How does an antibody grip a surface where acidic side chains, arginines and exposed aromatic rings lie close together? Each calls for a different partner, and a charge that suits one neighbour may repel the next. The target here is the As/Sb reductase of Trypanosoma, and the binder is an antibody Fv. All structures and binding outcomes below are computer predictions, and none has been measured.

Target sequence: MPANYTYMDPSELVALLDDGERCASVAVIDCRDDDRAEGFIVGSVHFPSSSQLERRIHELAASLEEEGRTVIVFHCSFSQVRGPRAANRFAAALREKAICTLSVYVLRGGWNYFYAVYGVSRPELIVQ

Starting design: VH: EVQLQQSGPELVKPGASVKISCKASGYTFTDDYMNWMKQSPEKSLEWIGEIDADNGKATDNQKFKAKATLTVDKSSSTAYMQLKSLTSEDSAVYYCARDDLFYWGQGTSVTVSS VL: DIVLTQSPASLAVSLGQRATISCRASESVEDDGNIFLQWYQQKPGQPPKVLIYAASMLISGVPARFSGSGSGTDFSLNIHPVEEDDIAMYFCQQSLKLPYTFGGGTKLEIK

In silico complex, binder last:
Amino acid sequence: MPANYTYMDPSELVALLDDGERCASVAVIDCRDDDRAEGFIVGSVHFPSSSQLERRIHELAASLEEEGRTVIVFHCSFSQVRGPRAANRFAAALREKAICTLSVYVLRGGWNYFYAVYGVSRPELIVQ
Amino acid sequence: EVQLQQSGPELVKPGASVKISCKASGYTFTDDYMNWMKQSPEKSLEWIGEIDADNGKATDNQKFKAKATLTVDKSSSTAYMQLKSLTSEDSAVYYCARDDLFYWGQGTSVTVSS
Amino acid sequence: DIVLTQSPASLAVSLGQRATISCRASESVEDDGNIFLQWYQQKPGQPPKVLIYAASMLISGVPARFSGSGSGTDFSLNIHPVEEDDIAMYFCQQSLKLPYTFGGGTKLEIK
Repeated sequence: MPANYTYMDPSELVALLDDGERCASVAVIDCRDDDRAEGFIVGSVHFPSSSQLERRIHELAASLEEEGRTVIVFHCSFSQVRGPRAANRFAAALREKAICTLSVYVLRGGWNYFYAVYGVSRPELIVQ
Repeated sequence: EVQLQQSGPELVKPGASVKISCKASGYTFTDDYMNWMKQSPEKSLEWIGEIDADNGKATDNQKFKAKATLTVDKSSSTAYMQLKSLTSEDSAVYYCARDDLFYWGQGTSVTVSS
Repeated sequence: DIVLTQSPASLAVSLGQRATISCRASESVEDDGNIFLQWYQQKPGQPPKVLIYAASMLISGVPARFSGSGSGTDFSLNIHPVEEDDIAMYFCQQSLKLPYTFGGGTKLEIK
């Protein structure tokens, strides 16, 4: 099956988080482990990527749908493997359950790039 | 601090087997995959495979399927790679790495000599 | 398998000058505008250390004199100005498709 996610630039995510109406529909899923301790995006959900994701992916989807989240953004430190892997598995699970209300994204550059761009200029968007 | 501590150098005879360990600390071992790489003097780095540290399922590079077996021991936070039917072509430095190759162990030298 | 071809195999550069290392992939390592190509530095007796990911994004703590560029199948690592600490092997690596693959390496020396 082809991948069912799109990369989202940090500026795009920040625009959504800054939107007083749309921010409530955005969920950030942080697939990091120990490296989340370096800092993380405010309000992000910690969801490490291994078989934990496979066991709990339908529970995550149901929770996000119940909360009214429609824009689901996965990331890891660099968004080169863990984030994309998690996003692809999540999107496949949505298709299996015929859930069409959630859109799946991967944050380009991951935490490393997000922090490089916004860590100093937008400290209210991160927890350190 | 994240650390991947590999077992020490191995000097072995052709036809033998060797089991290399990679002990993880500083993170939750079951939250990530463990990767293994081979680096021989006359060849670039080659990816051997990865193993899910939670359920023990491995994805192997087809080239190494008959040579290498990947396992994990969750209770000791240790990944293992067994190399079997060793030949001189297996003489190399072997690395474990997590976070899909961004954090590496120190390497384990395997020398196969007659 | 995606084959990565590096050139040159060996490069000698004077201190303070520019070193440029090329990596060509047998097929595109780009998907949906993201590039799945990394650059590693390896000093003798040490494991590889990632410098750049996604072709051009610098790992935190890596000096700004390292830079990467390219798209599709053609990529470059630049080091300017070259310092003595940069004597090492350099590898490109792709993470778009399994098996992950590495370039053959480029040895950088100071002349």

Residues are numbered sequentially along each chain, without an antibody numbering scheme. Those labelled heavy-chain or light-chain belong to the binder.

Problem: Heavy-chain Asp99 rests against the target's Arg82, and light-chain Asn34 hydrogen-bonds to the target's Tyr7 and Gln80. What happens with Asp99Gly and Asn34Gln together?

Solution: The variant ranks lower than the starting design, which stays in place. Gly99 hardly reaches Arg82, and Gln34 keeps the bond to Gln80 but loses the one to Tyr7. Removing an acid beside an arginine may be costly, though either swap could be responsible.

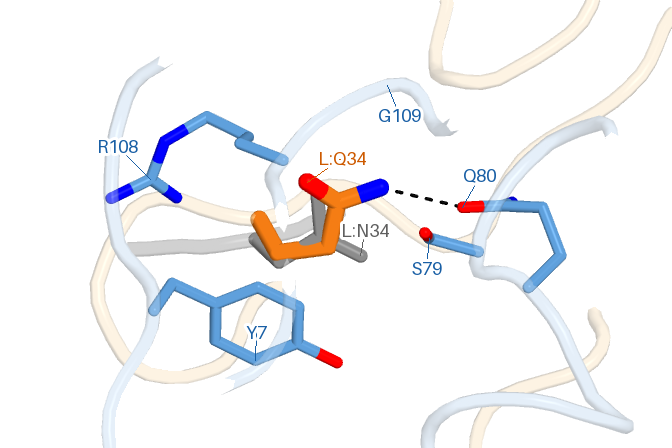
Light-chain Asn34Gln near Tyr7, Gln80 and Arg108, with the old side chain gray, the new one orange and the target's residues blue. These views use one predicted model apiece and draw its polar contacts as dashes; the text goes by what most predictions agree on, which may be fewer bonds.

Problem: Light-chain Ile59 packs against the target's Phe78. Does Ile59Val, one carbon smaller, make a difference?

Solution: The ranking is about level, and Ile59 stays. Valine leaves Phe78 and only grazes the target's Asn112, suggesting that this particular contact with the ring contributes little.

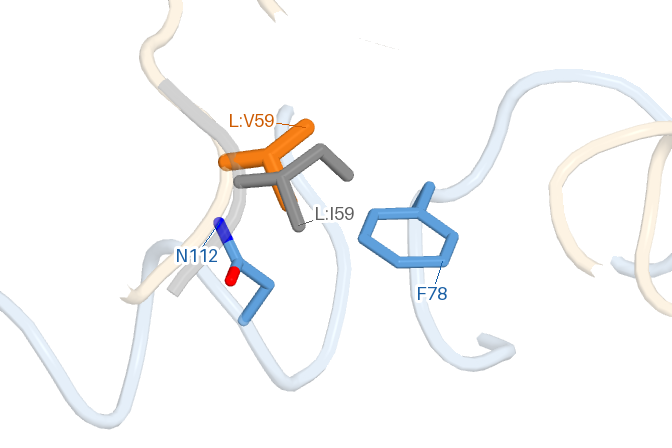
Light-chain Ile59Val with the target's Phe78 and Asn112.

Problem: Light-chain Ala54 lightly brushes the target's Gln80. What does Ala54Asp do?

Solution: This variant is expected to be a much weaker binder and is dropped. No reliable pose emerges, so contacts cannot explain the result. One possibility is that a larger, charged group fits poorly where a methyl sat.

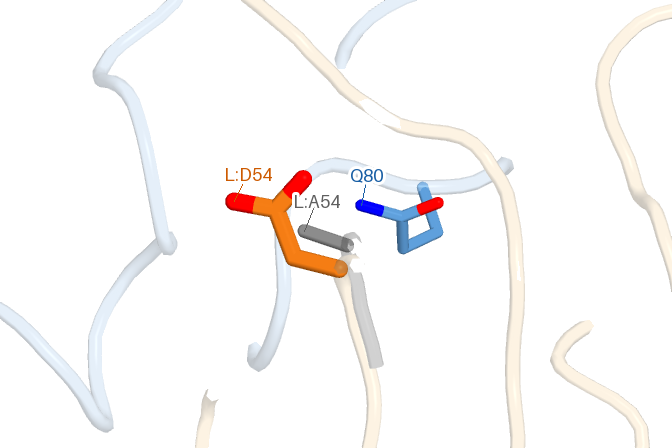
Light-chain Ala54Asp beside the target's Gln80.

Problem: Light-chain Tyr53, a framework residue, lies against the target's Phe78, Gln80, Gly109 and Asn112, hydrogen-bonding to Asn112 and the Gly109 backbone. How does Tyr53Phe fare alongside Ala54Asn at its neighbour by Gln80?

Solution: The pair ranks lower and is set aside. Phenylalanine keeps most of the packing but, lacking a hydroxyl, loses both hydrogen bonds, while Asn54 makes only glancing contacts. The missing hydroxyl is a plausible cause, although crowding at position 54 may contribute.

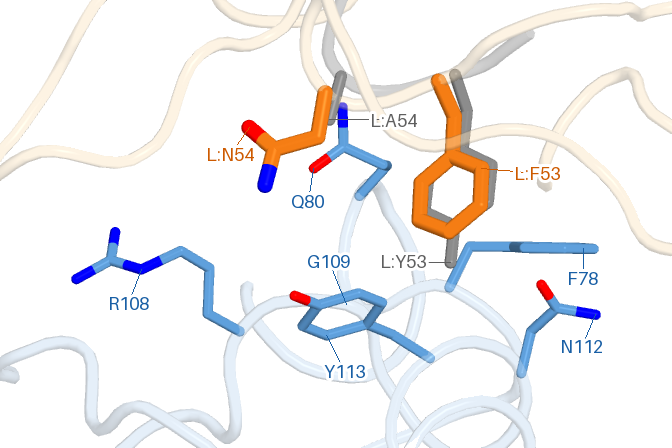
Light-chain Tyr53Phe and Ala54Asn among the target's Phe78, Gln80, Gly109 and Asn112.

Problem: Heavy-chain Asp31 touches the target's Pro48 and Asp33, putting two negative charges close together. Light-chain Ser95 skims the target's Gln80. What follows from Asp31Asn with Ser95Val?

Solution: The variant is expected to be a stronger binder and becomes the best design so far. Asn31 hydrogen-bonds to Asp33 and packs against the target's Pro48 and Ser49, while Val95 lightly touches its Gln80 and Val81. A neutral amide probably relieves repulsion, but the valine may share the credit.

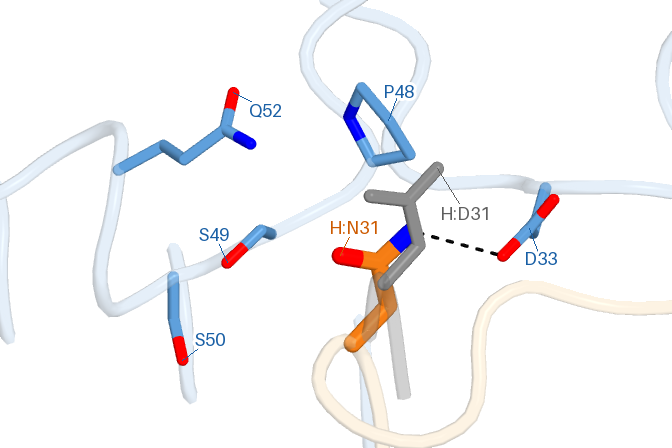
Heavy-chain Asp31Asn near the target's Asp33, Pro48 and Ser49.

Problem: Heavy-chain Asp54 hydrogen-bonds to the target's Ser51 and forms a salt bridge with its Arg55. Light-chain Phe36 lies against the target's Tyr7. How do Asp54Glu and Phe36Ser compare?

Solution: Together they rank lower than the best design so far, and neither is kept. Glu54 still touches Ser51 but loses both polar interactions, and Ser36 leaves Tyr7. The longer acid may be misaligned, the ring may be missed, or both.

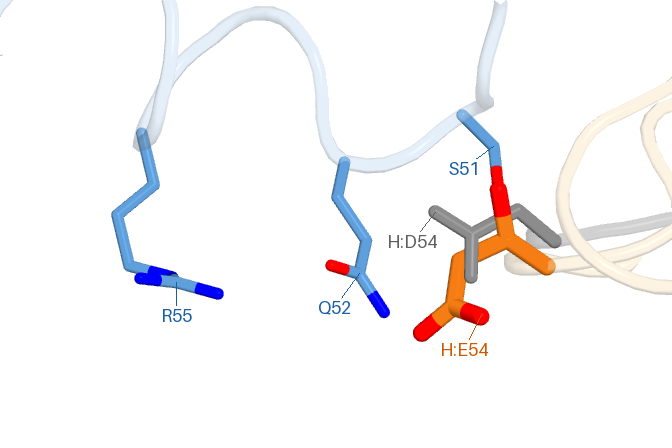
Heavy-chain Asp54Glu with the target's Ser51 and Arg55.

Problem: Light-chain Asp31 just reaches the target's Tyr7. Light-chain Asp32 packs against the target's Thr6 and Tyr7, with hydrogen bonds to Tyr7 and Arg108. What comes of Asp31His and Asp32Ser?

Solution: This variant ranks higher, and both swaps are carried forward. His31 makes only light contact, but Ser32 hydrogen-bonds to the target's Tyr5 and Thr6 and pairs backbone to backbone with Tyr7. Shedding two charges may let the loop settle along this strand, though the swaps' effects cannot be separated.

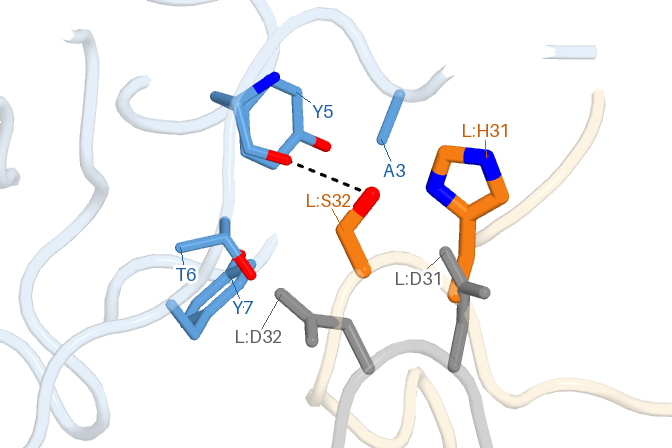
Light-chain Asp31His and Asp32Ser along the target's Tyr5, Thr6 and Tyr7.

Problem: In the best design so far, light-chain Ser60 has only slight contact with the target's Asn112. What is the effect of Ser60Thr?

Solution: Predicted binding is essentially unchanged, so serine remains. Thr60 hydrogen-bonds to Asn112, but such a bond may merely replace one with water.

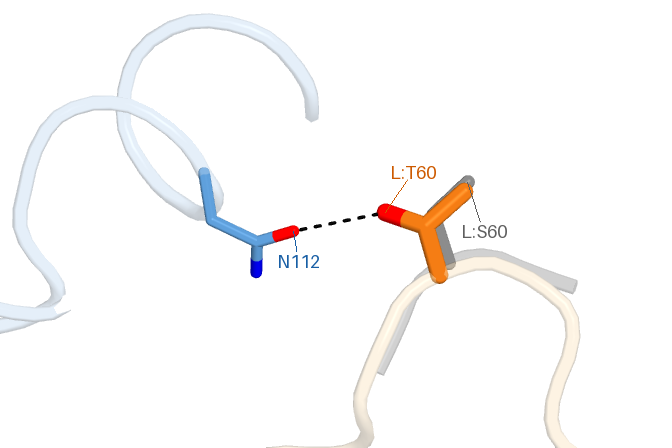
Light-chain Ser60Thr next to the target's Asn112.

Problem: Heavy-chain Asn31 now packs against the target's Asp33 and Pro48 and bonds to its Gln52. Light-chain Tyr53 still bonds to the target's Gly109 and Asn112. Where do Asn31Asp and Tyr53Trp lead?

Solution: They lead to a far lower rank and are discarded. Asp31 brings a negative charge near the target's Asp34, and Trp53 packs broadly but loses both hydrogen bonds. Each echoes an earlier variant, so repulsion and the lost hydroxyl are both reasonable suspects.

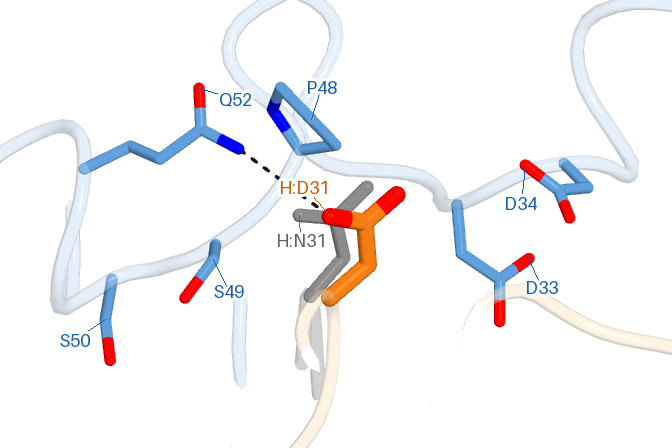
Heavy-chain Asn31Asp near the target's Asp33, Asp34, Pro48 and Gln52.

Problem: Heavy-chain Phe102 packs against the target's Phe78. How does Phe102Ile, aliphatic in place of aromatic, perform?

Solution: It ranks about the same, and Phe102 is retained. Isoleucine also meets Phe78, so a hydrophobic side chain appears sufficient without a ring.

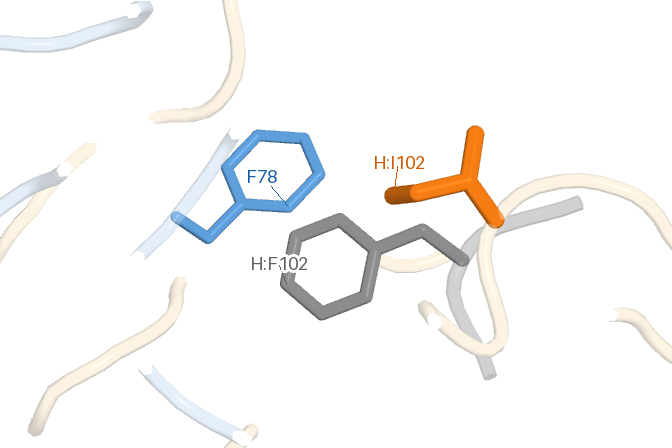
Heavy-chain Phe102Ile against the target's Phe78.

Problem: Heavy-chain Phe102 rests on the target's Phe78, while light-chain Asn34 touches the target's Tyr7 and bonds to its Gln80. What about Phe102Ala with Asn34Thr?

Solution: A much weaker binder is expected, and the swaps are dropped. Ala102 still touches Phe78, though with less surface to offer. Thr34 bonds to the target's Arg108 instead of Gln80, and light-chain Ser32 loses its backbone pairing with Tyr7. A disturbed loop, thinner packing or both could explain the fall.

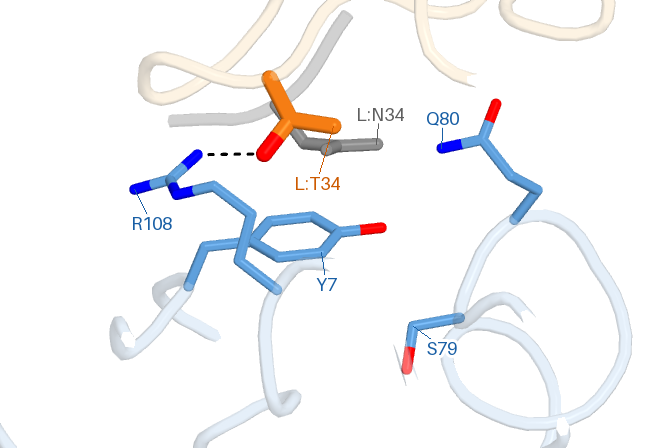
Light-chain Asn34Thr among the target's Tyr7, Gln80 and Arg108.

Problem: Heavy-chain Tyr27 touches the target's Asp33, and light-chain Phe36 now spans the target's Tyr7, Gln80 and Pro84. What do Tyr27Pro and Phe36Val bring?

Solution: The variant ranks far lower and goes no further. Pro27 contacts the target's Asp34, while Val36 scarcely reaches Gln80. Light-chain Ser32 also loses its pairing with Tyr7, and light-chain Asn34 its bond to Gln80. The ring may support this loop, but proline could separately strain the heavy chain.

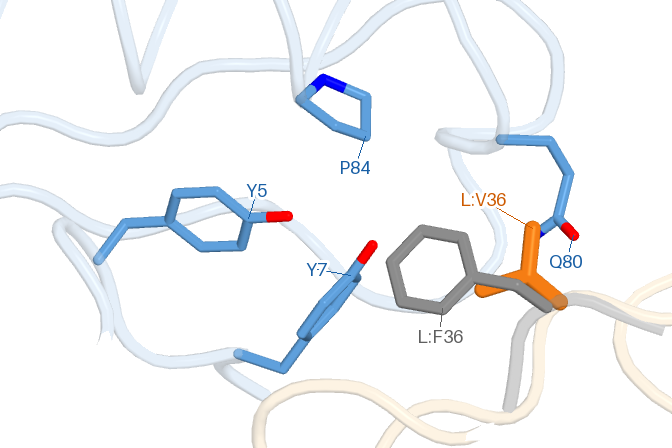
Light-chain Phe36Val with the target's Tyr7, Gln80 and Pro84.

Problem: With light-chain Phe36 set against the target's Tyr7, Gln80 and Pro84, how does the larger ring of Phe36Trp fare alone?

Solution: It is expected to be a weaker binder, so phenylalanine stays. Tryptophan touches the same residues, and the contacts offer no clear explanation. Since the serine and valine variants also rank lower, the space may suit phenylalanine's size.

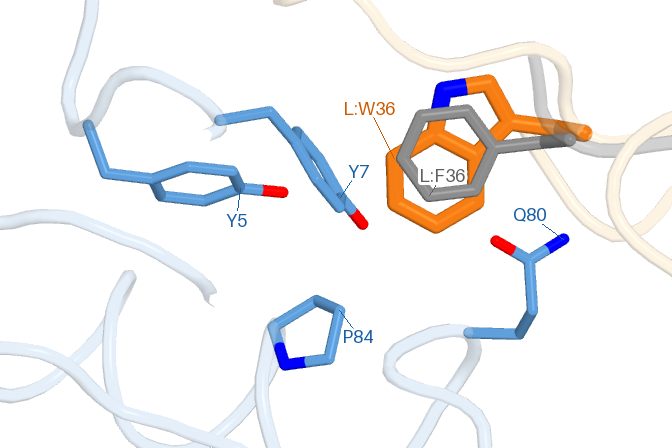
Light-chain Phe36Trp with the target's Tyr7, Gln80 and Pro84.

Problem: Heavy-chain Asp99 now forms a salt bridge with the target's Arg82 but sits near its Asp35. What changes with Asp99Glu?

Solution: The variant ranks higher and is kept. Glu99 packs against the target's Arg82 and Arg85 and forms a salt bridge with Arg85. Its extra methylene probably improves packing and moves the charge away from Asp35, although heavy-chain Asp100 now lies near that acid.

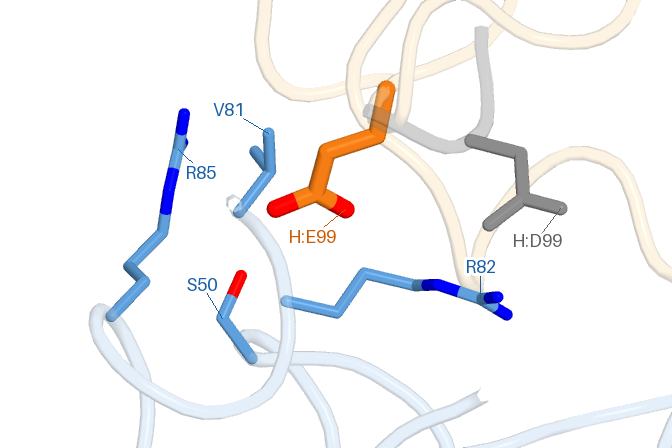
Heavy-chain Asp99Glu near the target's Arg82 and Arg85, with the old binder laid onto the new pose.

The best design overall carries heavy-chain Asp31Asn and Asp99Glu with light-chain Asp31His, Asp32Ser and Ser95Val. It ranks far higher than the start, and its interface is predicted with confidence.

Final design: VH: EVQLQQSGPELVKPGASVKISCKASGYTFTNDYMNWMKQSPEKSLEWIGEIDADNGKATDNQKFKAKATLTVDKSSSTAYMQLKSLTSEDSAVYYCAREDLFYWGQGTSVTVSS VL: DIVLTQSPASLAVSLGQRATISCRASESVEHSGNIFLQWYQQKPGQPPKVLIYAASMLISGVPARFSGSGSGTDFSLNIHPVEEDDIAMYFCQQVLKLPYTFGGGTKLEIK

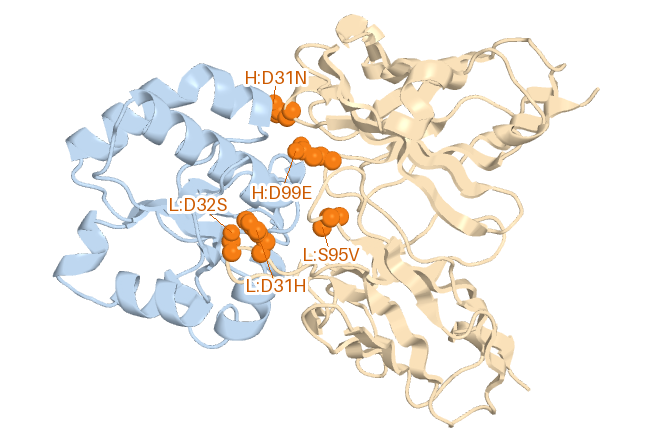
The whole final complex, with the target pale blue, the binder pale orange and side chains that differ from the start as orange spheres.

For this target, the predictions favor acids facing its arginines: heavy-chain Glu50 and Glu99 at Arg85, Asp100 at Arg82, and Asp54 at Arg55. Beside the target's Asp33 and Asp34, they favor neutral heavy-chain Asn31, with heavy-chain Arg98 supplying an opposite charge. Along the target's Tyr5 to Tyr7, they favor light-chain His31 and a small Ser32 that pairs through its backbone.

Around the target's Gln80 and Phe78, the preferred arrangement has light-chain Asn34 as a hydrogen-bond partner, Phe36 as a medium-sized ring, Tyr53 with its hydroxyl, and a sizeable hydrophobe at heavy-chain 102. Several of these preferences rest on paired swaps and remain tentative. Light-chain 59 and 60 tolerate conservative changes. The predictions argue against aspartate at light-chain 54 or heavy-chain 31, shrinking or enlarging light-chain Phe36, and giving up the hydrogen bonds of light-chain Tyr53.